A leucine on a helix, with two lysines nearby, sat at the heart of this binding site on an RNA-binding S4 domain-containing protein from a Saprospiraceae bacterium. The binder was an antibody Fv. Every structure here was modelled, and every verdict on binding was a prediction from those models, not a measurement.

Target: MIELSIQLSGQEYIELNKLLKLMNVVDSGGMANQMILDGEVKVNGNPAHEKRKKIRPGDVVAIGDHRIEVIAQDPEL

Starting Fv: VH: EVQLVESGGGLVQPGGSLRLSCAASGFTFSNYNMSWVRQAPGKGLEWVSVIRSDGRTYYADSVKGRFTISRHNSKNTLYLQMNSLRAEDTAVYYCARILAGLDVWGQGTTVTVSS VL: DIVMTQSPSFLSASVGDRVTITCRASQGIDDLLAWYQQKPGKAPKLLIYAADFLQSGVPSRFSGSGSGTEFTLTISSLQPEDFATYYCQQQDGGGITTFGQGTKLEIK

Modelled complex:
């Protein structure tokens, strides 16, 4: 299990397809979109079928061997 | 605290070899793609190489066939083997962690290739 | 390879000015572009990723925009500590990533 986290700062959400492309968990943007449409991506344990699904702080995205947590901000200390 | 520390730089003659190391701490090294980036004196940043968490490697054309990136996950260490060095390889070499961008950088190690 | 071209190469501005730096990609890169700041003698620092997402700890006066082939970095009110060189970088998911040539910002 590969666990990654990304902090959103100044943004309320990131779209699912953009997150998967950005985190380099797939080889191409086309592959990311197809995996979403095929139900191979889970958000908070539930299959996600919307490419532009809004992923917000507190959400967890699972794809293949990757688990990506989106967080609002770093702890200051 | 996430930290990267490069070492292994120095003075070498053209045609020589050097091996750079990058010690990682404060994060699960094996989960991250890693990069080497260099900067010649007075010049801009130049991407050198990437190694993914799954071991796949990519190289800039200027170093293909001469440089080899590798990682030892249990030692939290990234390497760059540099062979057949040329004067134009003279630069500060940074290692960097890849997340949403190059979000963590070392302070660099200097390689000078000169007669 | 995708060529990243920044403009201007040099920029001189006063404290309080709004500053804009442009980066152009030779091919479409969607919104996969990062901006970095580098001060003399220091390693680069990530400012913006995915064209317009602000990295944690970066002041809100920095912002990014653009998609496709043209991108901008904006500093809304220039501060003395913003004297630095700025680089854009293509964030291709295929492992090949290239930098622009840099923009040196001098503060009058």
């Amino acid at each position: 299990m590969i666990e990654l986290s990304i902090q959103l700062s100044g943004q309320e959400y990131i779209e699912l397809n953009k997150l998967l492309k950005l985190m380099n968990v797939v080889d191409s943007g086309g592959m990311a979109n197809q995996m979403i449409l095929d139900g191979e991506v889970k958000v908070n344990g539930n299959p996600a079928h919307e490419k532009r699904k809004k992923i917000r702080p507190g959400d967890v995205v699972a794809i293949g061997d990757h688990r990506i947590e989106v967080i609002a901000q770093d702890p200051e200390l | 605290e996430v930290q990267l520390v490069e070492s292994g730089g120095g003075l070498v003659q053209p045609g020589g070899s050097l091996r750079l190391s990058c010690a990682a701490s404060g994060f699960t090294f094996s989960n991250y793609n890693m990069s080497w980036v260099r900067q010649a004196p007075g010049k801009g940043l130049e991407w050198v190489s990437v190694i993914r968490s799954d071991g796949r490697t990519y190289y800039a054309d200027s170093v293909k066939g001469r440089f080899t990136i590798s990682r030892h996950n249990s030692k939290n260490t990234l390497y760059l083997q540099m062979n057949s060095l040329r004067a134009e390889d003279t630069a500060v070499y940074y290692c960097a962690r890849i997340l949403a961008g190059l979000d963590v950088w070392g302070q660099g190690t200097t390689v000078t290739v000169s007669s | 390879d995708i060529v990243m071209t920044q403009s201007p190469s040099f920029l001189s501005a006063s404290v309080g000015d709004r500053v804009t730096i442009t980066c152009r990609a030779s091919q479409g890169i969607d919104d996969l572009l990062a901006w970095y700041q580098q001060k003399p003698g220091k390693a680069p620092k990530l400012l913006i990723y995915a064209a317009d997402f602000l990295q944690s700890g970066v002041p809100s006066r920095f912002s990014g925009s653009g998609s496709g082939t043209e991108f901008t970095l904006t500093i809304s009110s220039l501060q003395p500590e913003d004297f630095a060189t700025y680089y854009c970088q293509q964030q291709d998911g295929g492992g090949i990533t290239t930098f622009g040539q840099g923009t040196k910002l001098e503060i009058k």

H: and L: mark the binder's heavy and light chains, each numbered sequentially rather than by an antibody scheme; unprefixed residues are the target's. At the start, H:Ala100, L:Leu32, L:Tyr49 and L:Ala50 surrounded that leucine, Leu22, while L:Asp31 and L:Asp52 paired with Lys18, and L:Asp30 with Lys21. Each variant was built on the baseline, the best design so far.

The first variant, H:Leu99Glu, H:Ala100Met and L:Ser56Tyr, hurt predicted binding. In CDR-H3, the methionine reached beyond Leu22 to Ile6, Leu19 and Met23, but the glutamate put a charge against nonpolar Ile6, a possible cost. The tyrosine lost serine's hydrogen bond to Gln7.

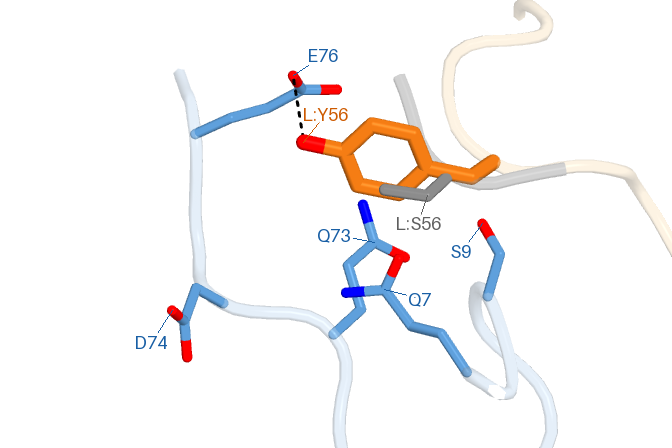
L:Ser56Tyr near Gln7 and Gln73, with the old side chain gray, the new one orange and target residues blue. The close-ups each come from a single predicted structure, whose polar contacts are dashed; some don't hold up in repeat predictions, and the text doesn't count them.

After L:Tyr49Asn, L:Leu54Phe and L:Ser56His, the binder was predicted to hold on more loosely than the baseline. Framework position L:49 kept Leu22 but lost Ile6 and its hydrogen bond to the Gln7 backbone. The histidine traded Gln7 for Gln73, and the phenylalanine only grazed the target. Losing hold of the Ile6–Gln7 strand may have been the cost.

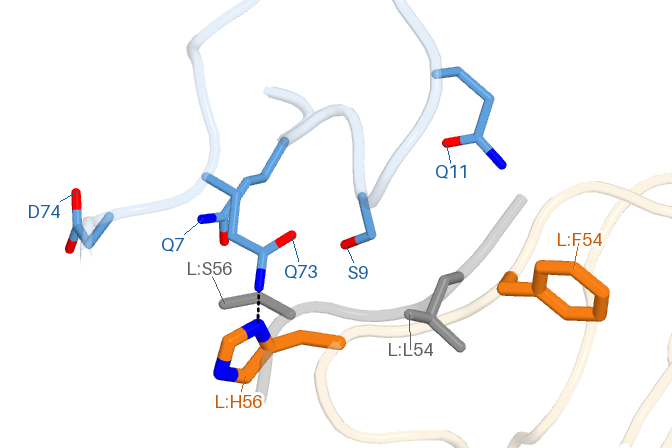
L:Ser56His and L:Leu54Phe near Gln7, Ser9, Gln11 and Gln73.

H:Asn31Ser, H:Tyr32Ile, L:Phe53Trp and L:Ser56Asp amounted to a large predicted downgrade. The original residues had held Ile2, Glu3, Leu4, Gln7 and a patch around Leu8 and Ile14. No reliable pose emerged, leaving the cause unclear.

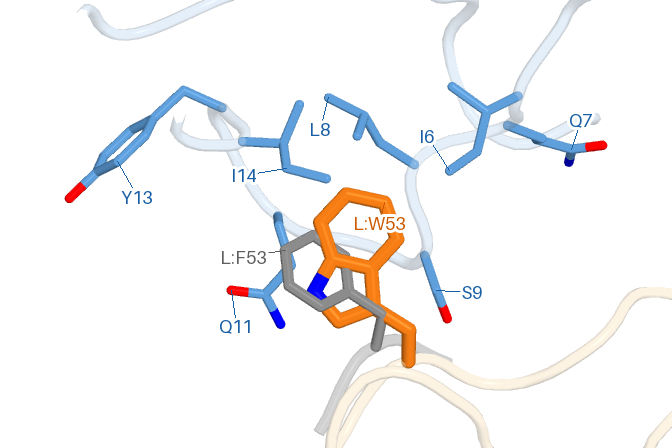
L:Phe53Trp beside Leu8, Gln11 and Ile14.

Against the baseline, H:Arg56Lys, H:Leu99Met, L:Leu32Thr and L:Phe53Tyr sharply lowered predicted affinity. The lysine preserved the Asp27 salt bridge, the methionine added Ile6 and the threonine added Lys21. The tyrosine hydrogen-bonded to the Tyr13 backbone but left Lys18. These modest shifts did not explain so large a drop.

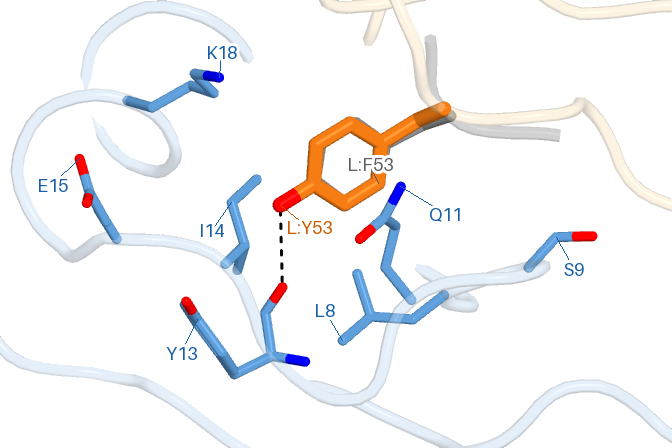
L:Phe53Tyr among Leu8, Tyr13, Ile14 and Lys18.

With H:Tyr32His, H:Leu99Asn and L:Gln91His, computed affinity was higher. H:Asn99 left Met23 for Ile6 and Gln7, hydrogen-bonding to the latter's backbone; a neutral amide plausibly suited the polar edge of a strand. The pose shifted: H:His32 met Ser5 instead of Leu4, H:Asn31 slid along the same strand, and H:Arg56 lost Asp27. L:His91 only brushed Leu22. The trio became the baseline together.

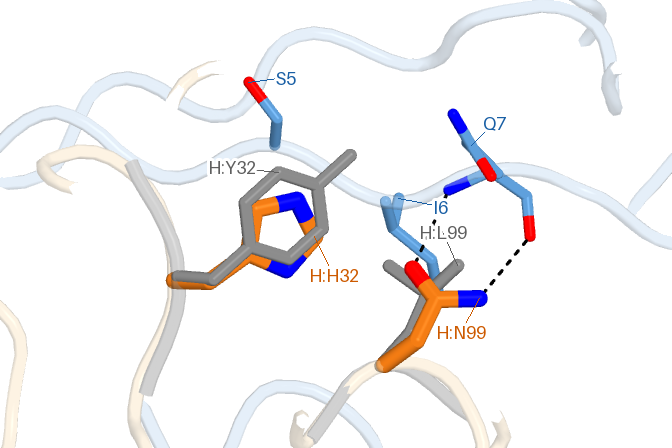
H:Leu99Asn and H:Tyr32His along Ser5, Ile6 and Gln7, with the old binder laid onto the new pose.

The combination of L:Asp31Tyr, L:Tyr49Ile and L:Leu54Ile badly hurt predicted binding. L:Tyr31 replaced salt bridges to Lys18 and Lys21 with packing and a hydrogen bond to the Lys18 backbone. L:Ile54 gained a hydrogen bond to Ser9, but L:Ile49 left Ser9 for Ile6, and L:Gln55 lost Ser9 too. Disturbing that loop contact may have contributed.

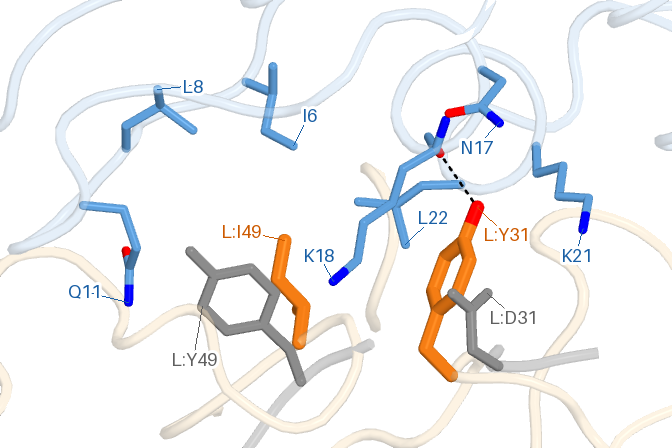
L:Asp31Tyr and L:Tyr49Ile near Ile6, Lys18, Lys21 and Leu22.

After H:Ser30Lys, L:Leu32Tyr, L:Leu54Asp and L:Ser56Ala, the modelled grip was looser. The lysine gained a salt bridge to Glu3, the tyrosine still lay against Lys21 and Leu22, and both CDR-L2 positions kept their partners. The contacts left this loss unexplained.

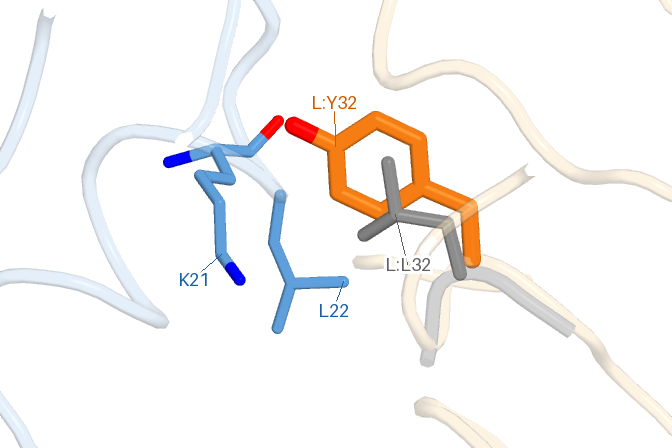
L:Leu32Tyr against Lys21 and Leu22.

L:Asp31Phe, on its own, was a predicted upgrade. This CDR-L1 position gave up its salt bridges and packed against Lys18, Lys21 and Leu22. Lysine has a long hydrocarbon stem beneath its charge, and covering those stems probably repaid more than solvent-exposed ion pairs had. The earlier tyrosine, tried alongside other mutations, had engaged only Lys18. L:His91 also closed on Leu22, while L:Phe53 released Lys18. The mutation joined the baseline.

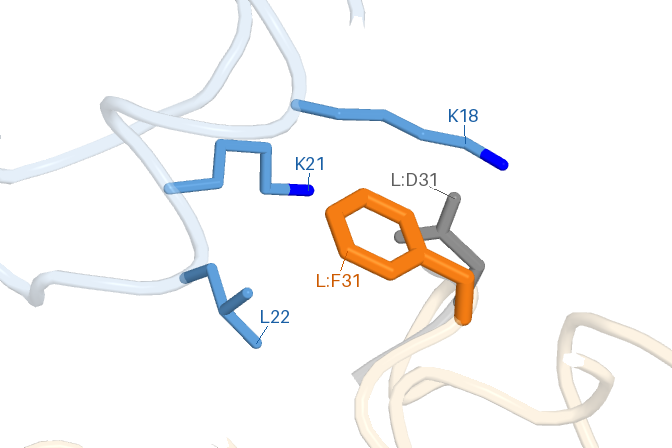
L:Asp31Phe beside Lys18, Lys21 and Leu22.

Relative to that baseline, H:Ala100His, L:Tyr49Phe, L:Gly93Tyr and L:Gly94Leu raised predicted affinity. The two CDR-L3 glycines had hardly reached the target. Now L:Tyr93 lay across Lys21 and the stretch from Val26 to Gly29, its backbone hydrogen-bonding to Asn24, and L:Leu94 rested on Asp27. H:His100 and L:Phe49 each covered Ile6 and Leu22, and a pose shift returned CDR-H1 to its original contacts. Broader burial was a likely reason, though no mutation could be credited alone. All were carried forward.

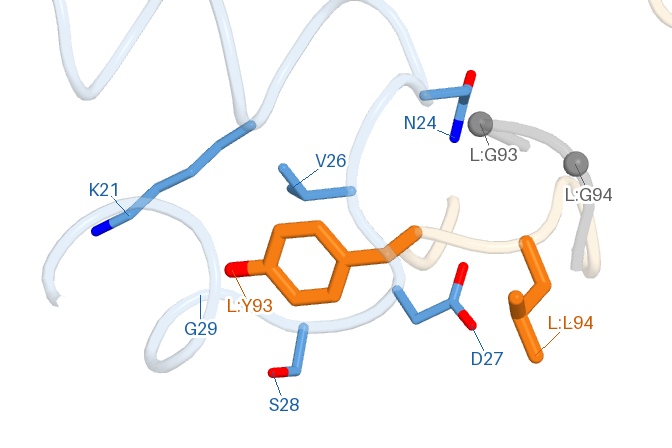
L:Gly93Tyr and L:Gly94Leu near Lys21, Asn24 and Val26 to Gly29, with the old binder laid onto the new pose.

For H:Arg52Lys, H:Arg56Asn, L:Phe49His and L:Phe53Trp, computed affinity was far lower. The arginines had bonded to the Asn24 backbone and Asp27, and the phenylalanines had covered Ile6, Leu22, Leu8 and Ile14. The model could not place the variant with confidence. This echoed the earlier variant with L:Trp53, but neither isolated it.

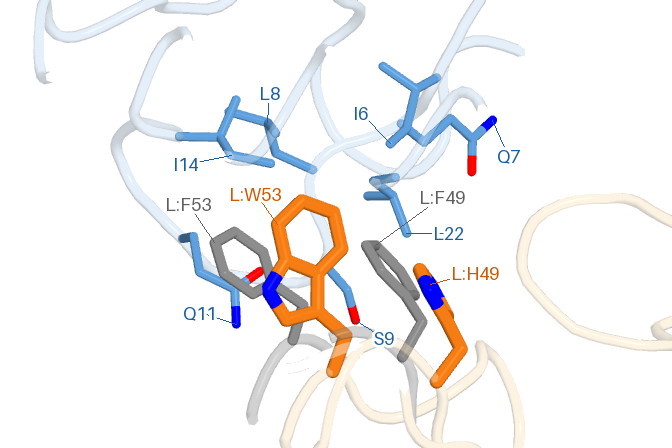
L:Phe53Trp and L:Phe49His near Ile6, Leu8, Ile14 and Leu22.

The single change L:Ala50Arg severely hurt predicted binding. Alanine's methyl group had sat directly against Leu22, and the variant had no dependable pose. A long, positive side chain probably found neither room nor a welcome so near Lys18 and Lys21.

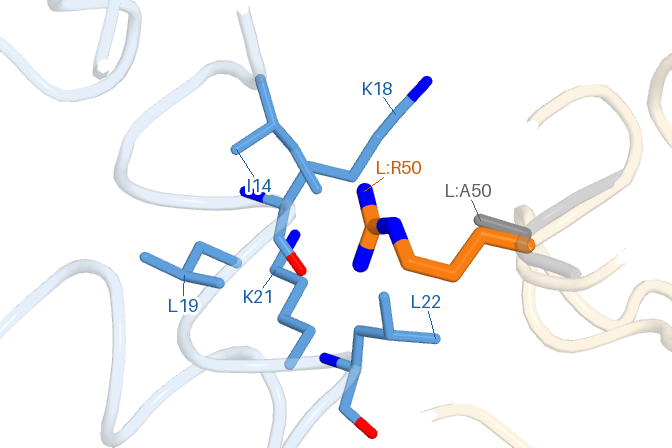
L:Ala50Arg near Lys18, Lys21 and Leu22, with the variant laid onto the earlier design's pose.

After L:Asp30Ala, the binder was expected to hold on far more loosely, and its placement became uncertain. By then the aspartate only grazed Lys21, so direct contacts did not account for this. It may have offset the nearby positive charge or helped shape CDR-L1.

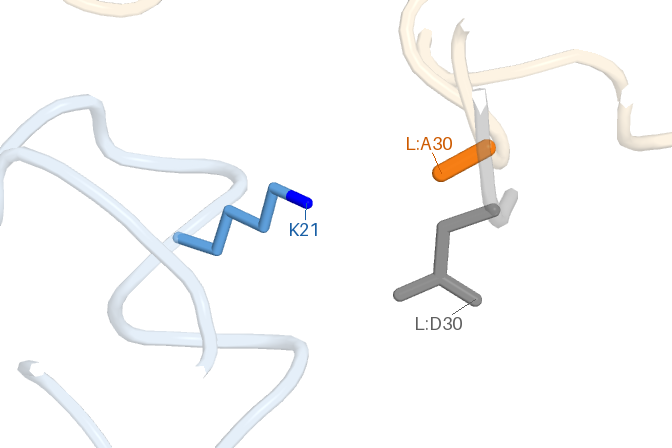
L:Asp30Ala near Lys21.

H:Arg52His, L:Phe31Glu, L:Leu32Phe and L:Asp52Lys were a steep predicted downgrade. H:His52 lost the hydrogen bond to Asn24. L:Glu31 swapped lysine packing for a salt bridge to Lys18, although L:Phe32 spread over both lysines and Leu22. L:Lys52 touched Gln11 without the former hydrogen bond, and its positive charge may have been repelled by Lys18.

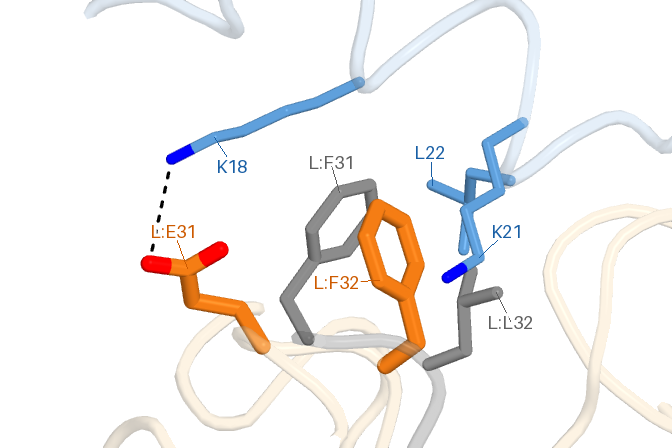
L:Leu32Phe and L:Phe31Glu against Lys18, Lys21 and Leu22.

Compared with the baseline, H:His100Pro lowered predicted affinity. Proline kept Ile6 and Leu22 and added Met23, so the contact partners offered no explanation. Its rigid ring and missing backbone NH may have strained CDR-H3.

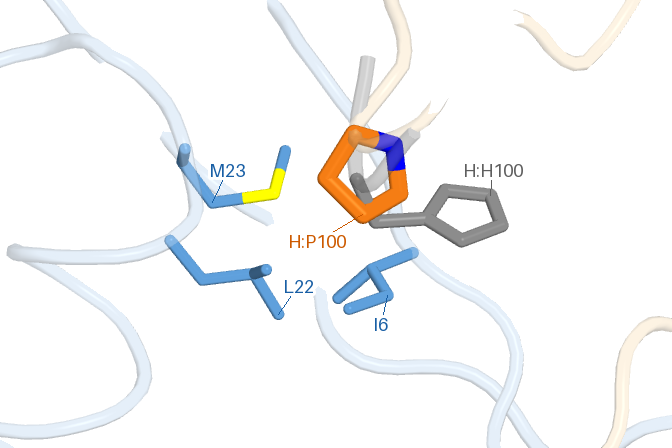
H:His100Pro beside Ile6, Leu22 and Met23.

With H:His32Tyr, L:Asp30Ser and L:Ala50Leu, modelled affinity was much lower. The replaced residues had faced Leu4, Lys21 and Leu22 respectively, and no trustworthy pose remained. Removing the acid at L:30 and enlarging L:50 had each been damaging alone, so the return to tyrosine could not be judged.

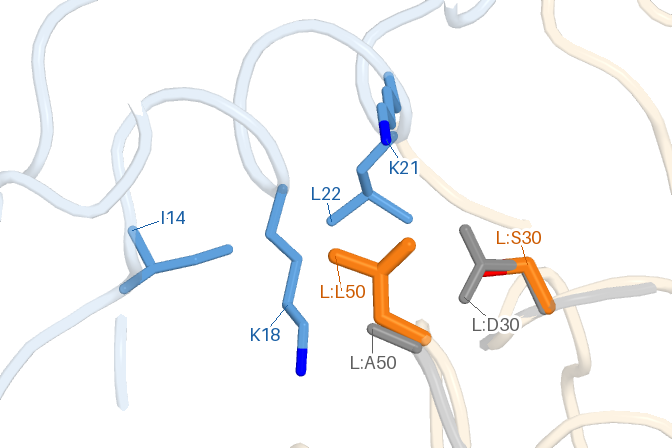
L:Ala50Leu and L:Asp30Ser near Lys18, Lys21 and Leu22, with the variant laid onto the earlier design's pose.

The H:Arg52Leu change hurt predicted binding. Arginine had reached from CDR-H2 to hydrogen-bond with the Asn24 backbone, whereas leucine, shorter and without a side-chain donor, merely skimmed that residue. The pose shifted, with H:Asn31 sliding along the strand and H:His32 leaving Leu4, which suggested that the arginine had served as an anchor.

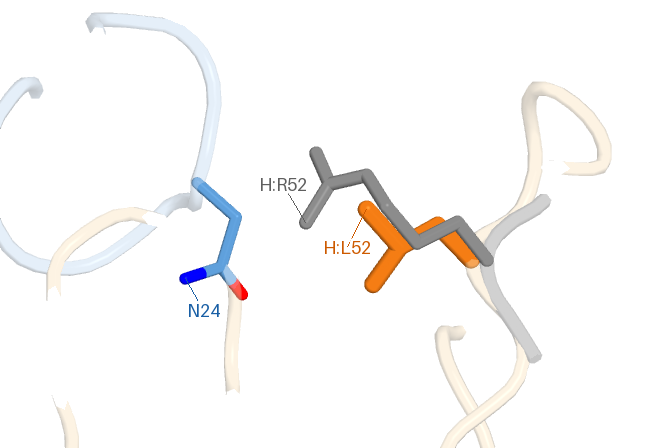
H:Arg52Leu near Asn24, with the old binder laid onto the new pose.

The best design overall therefore carried H:Tyr32His, H:Leu99Asn, H:Ala100His, L:Asp31Phe, L:Tyr49Phe, L:Gln91His, L:Gly93Tyr and L:Gly94Leu. It was predicted to bind far better than the starting Fv, with a confidently modelled interface.

Final Fv: VH: EVQLVESGGGLVQPGGSLRLSCAASGFTFSNHNMSWVRQAPGKGLEWVSVIRSDGRTYYADSVKGRFTISRHNSKNTLYLQMNSLRAEDTAVYYCARINHGLDVWGQGTTVTVSS VL: DIVMTQSPSFLSASVGDRVTITCRASQGIDFLLAWYQQKPGKAPKLLIFAADFLQSGVPSRFSGSGSGTEFTLTISSLQPEDFATYYCQQHDYLGITTFGQGTKLEIK

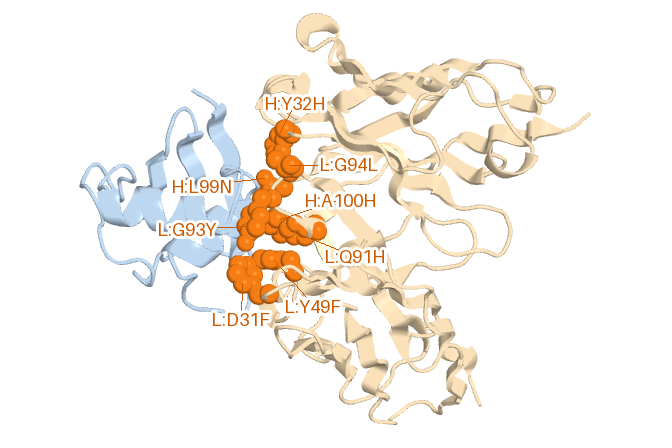
The final complex, target pale blue and binder pale orange, with side chains that differ from the start as orange spheres.

The predictions favored rings at H:100 and L:49 over Ile6 and Leu22, with a small alanine at L:50. They favored phenylalanine at L:31 against the Lys18 and Lys21 stems, with the acid at L:30 retained. Polar anchoring came from H:Arg52 at Asn24, and from H:Asn31 and H:Asn99 at the backbone of Glu3 and Ser5. The best design also had L:Phe53 on Leu8 and Ile14, and bulky L:Tyr93 and L:Leu94 around Asp27, although these positions, like L:49 and CDR-H1, were only ever changed in groups.

The models disfavored bulk or positive charge at L:50, proline at H:100, and losing L:Asp30 or H:Arg52. An added salt bridge or a wider set of contacts did not by itself ensure better predicted binding.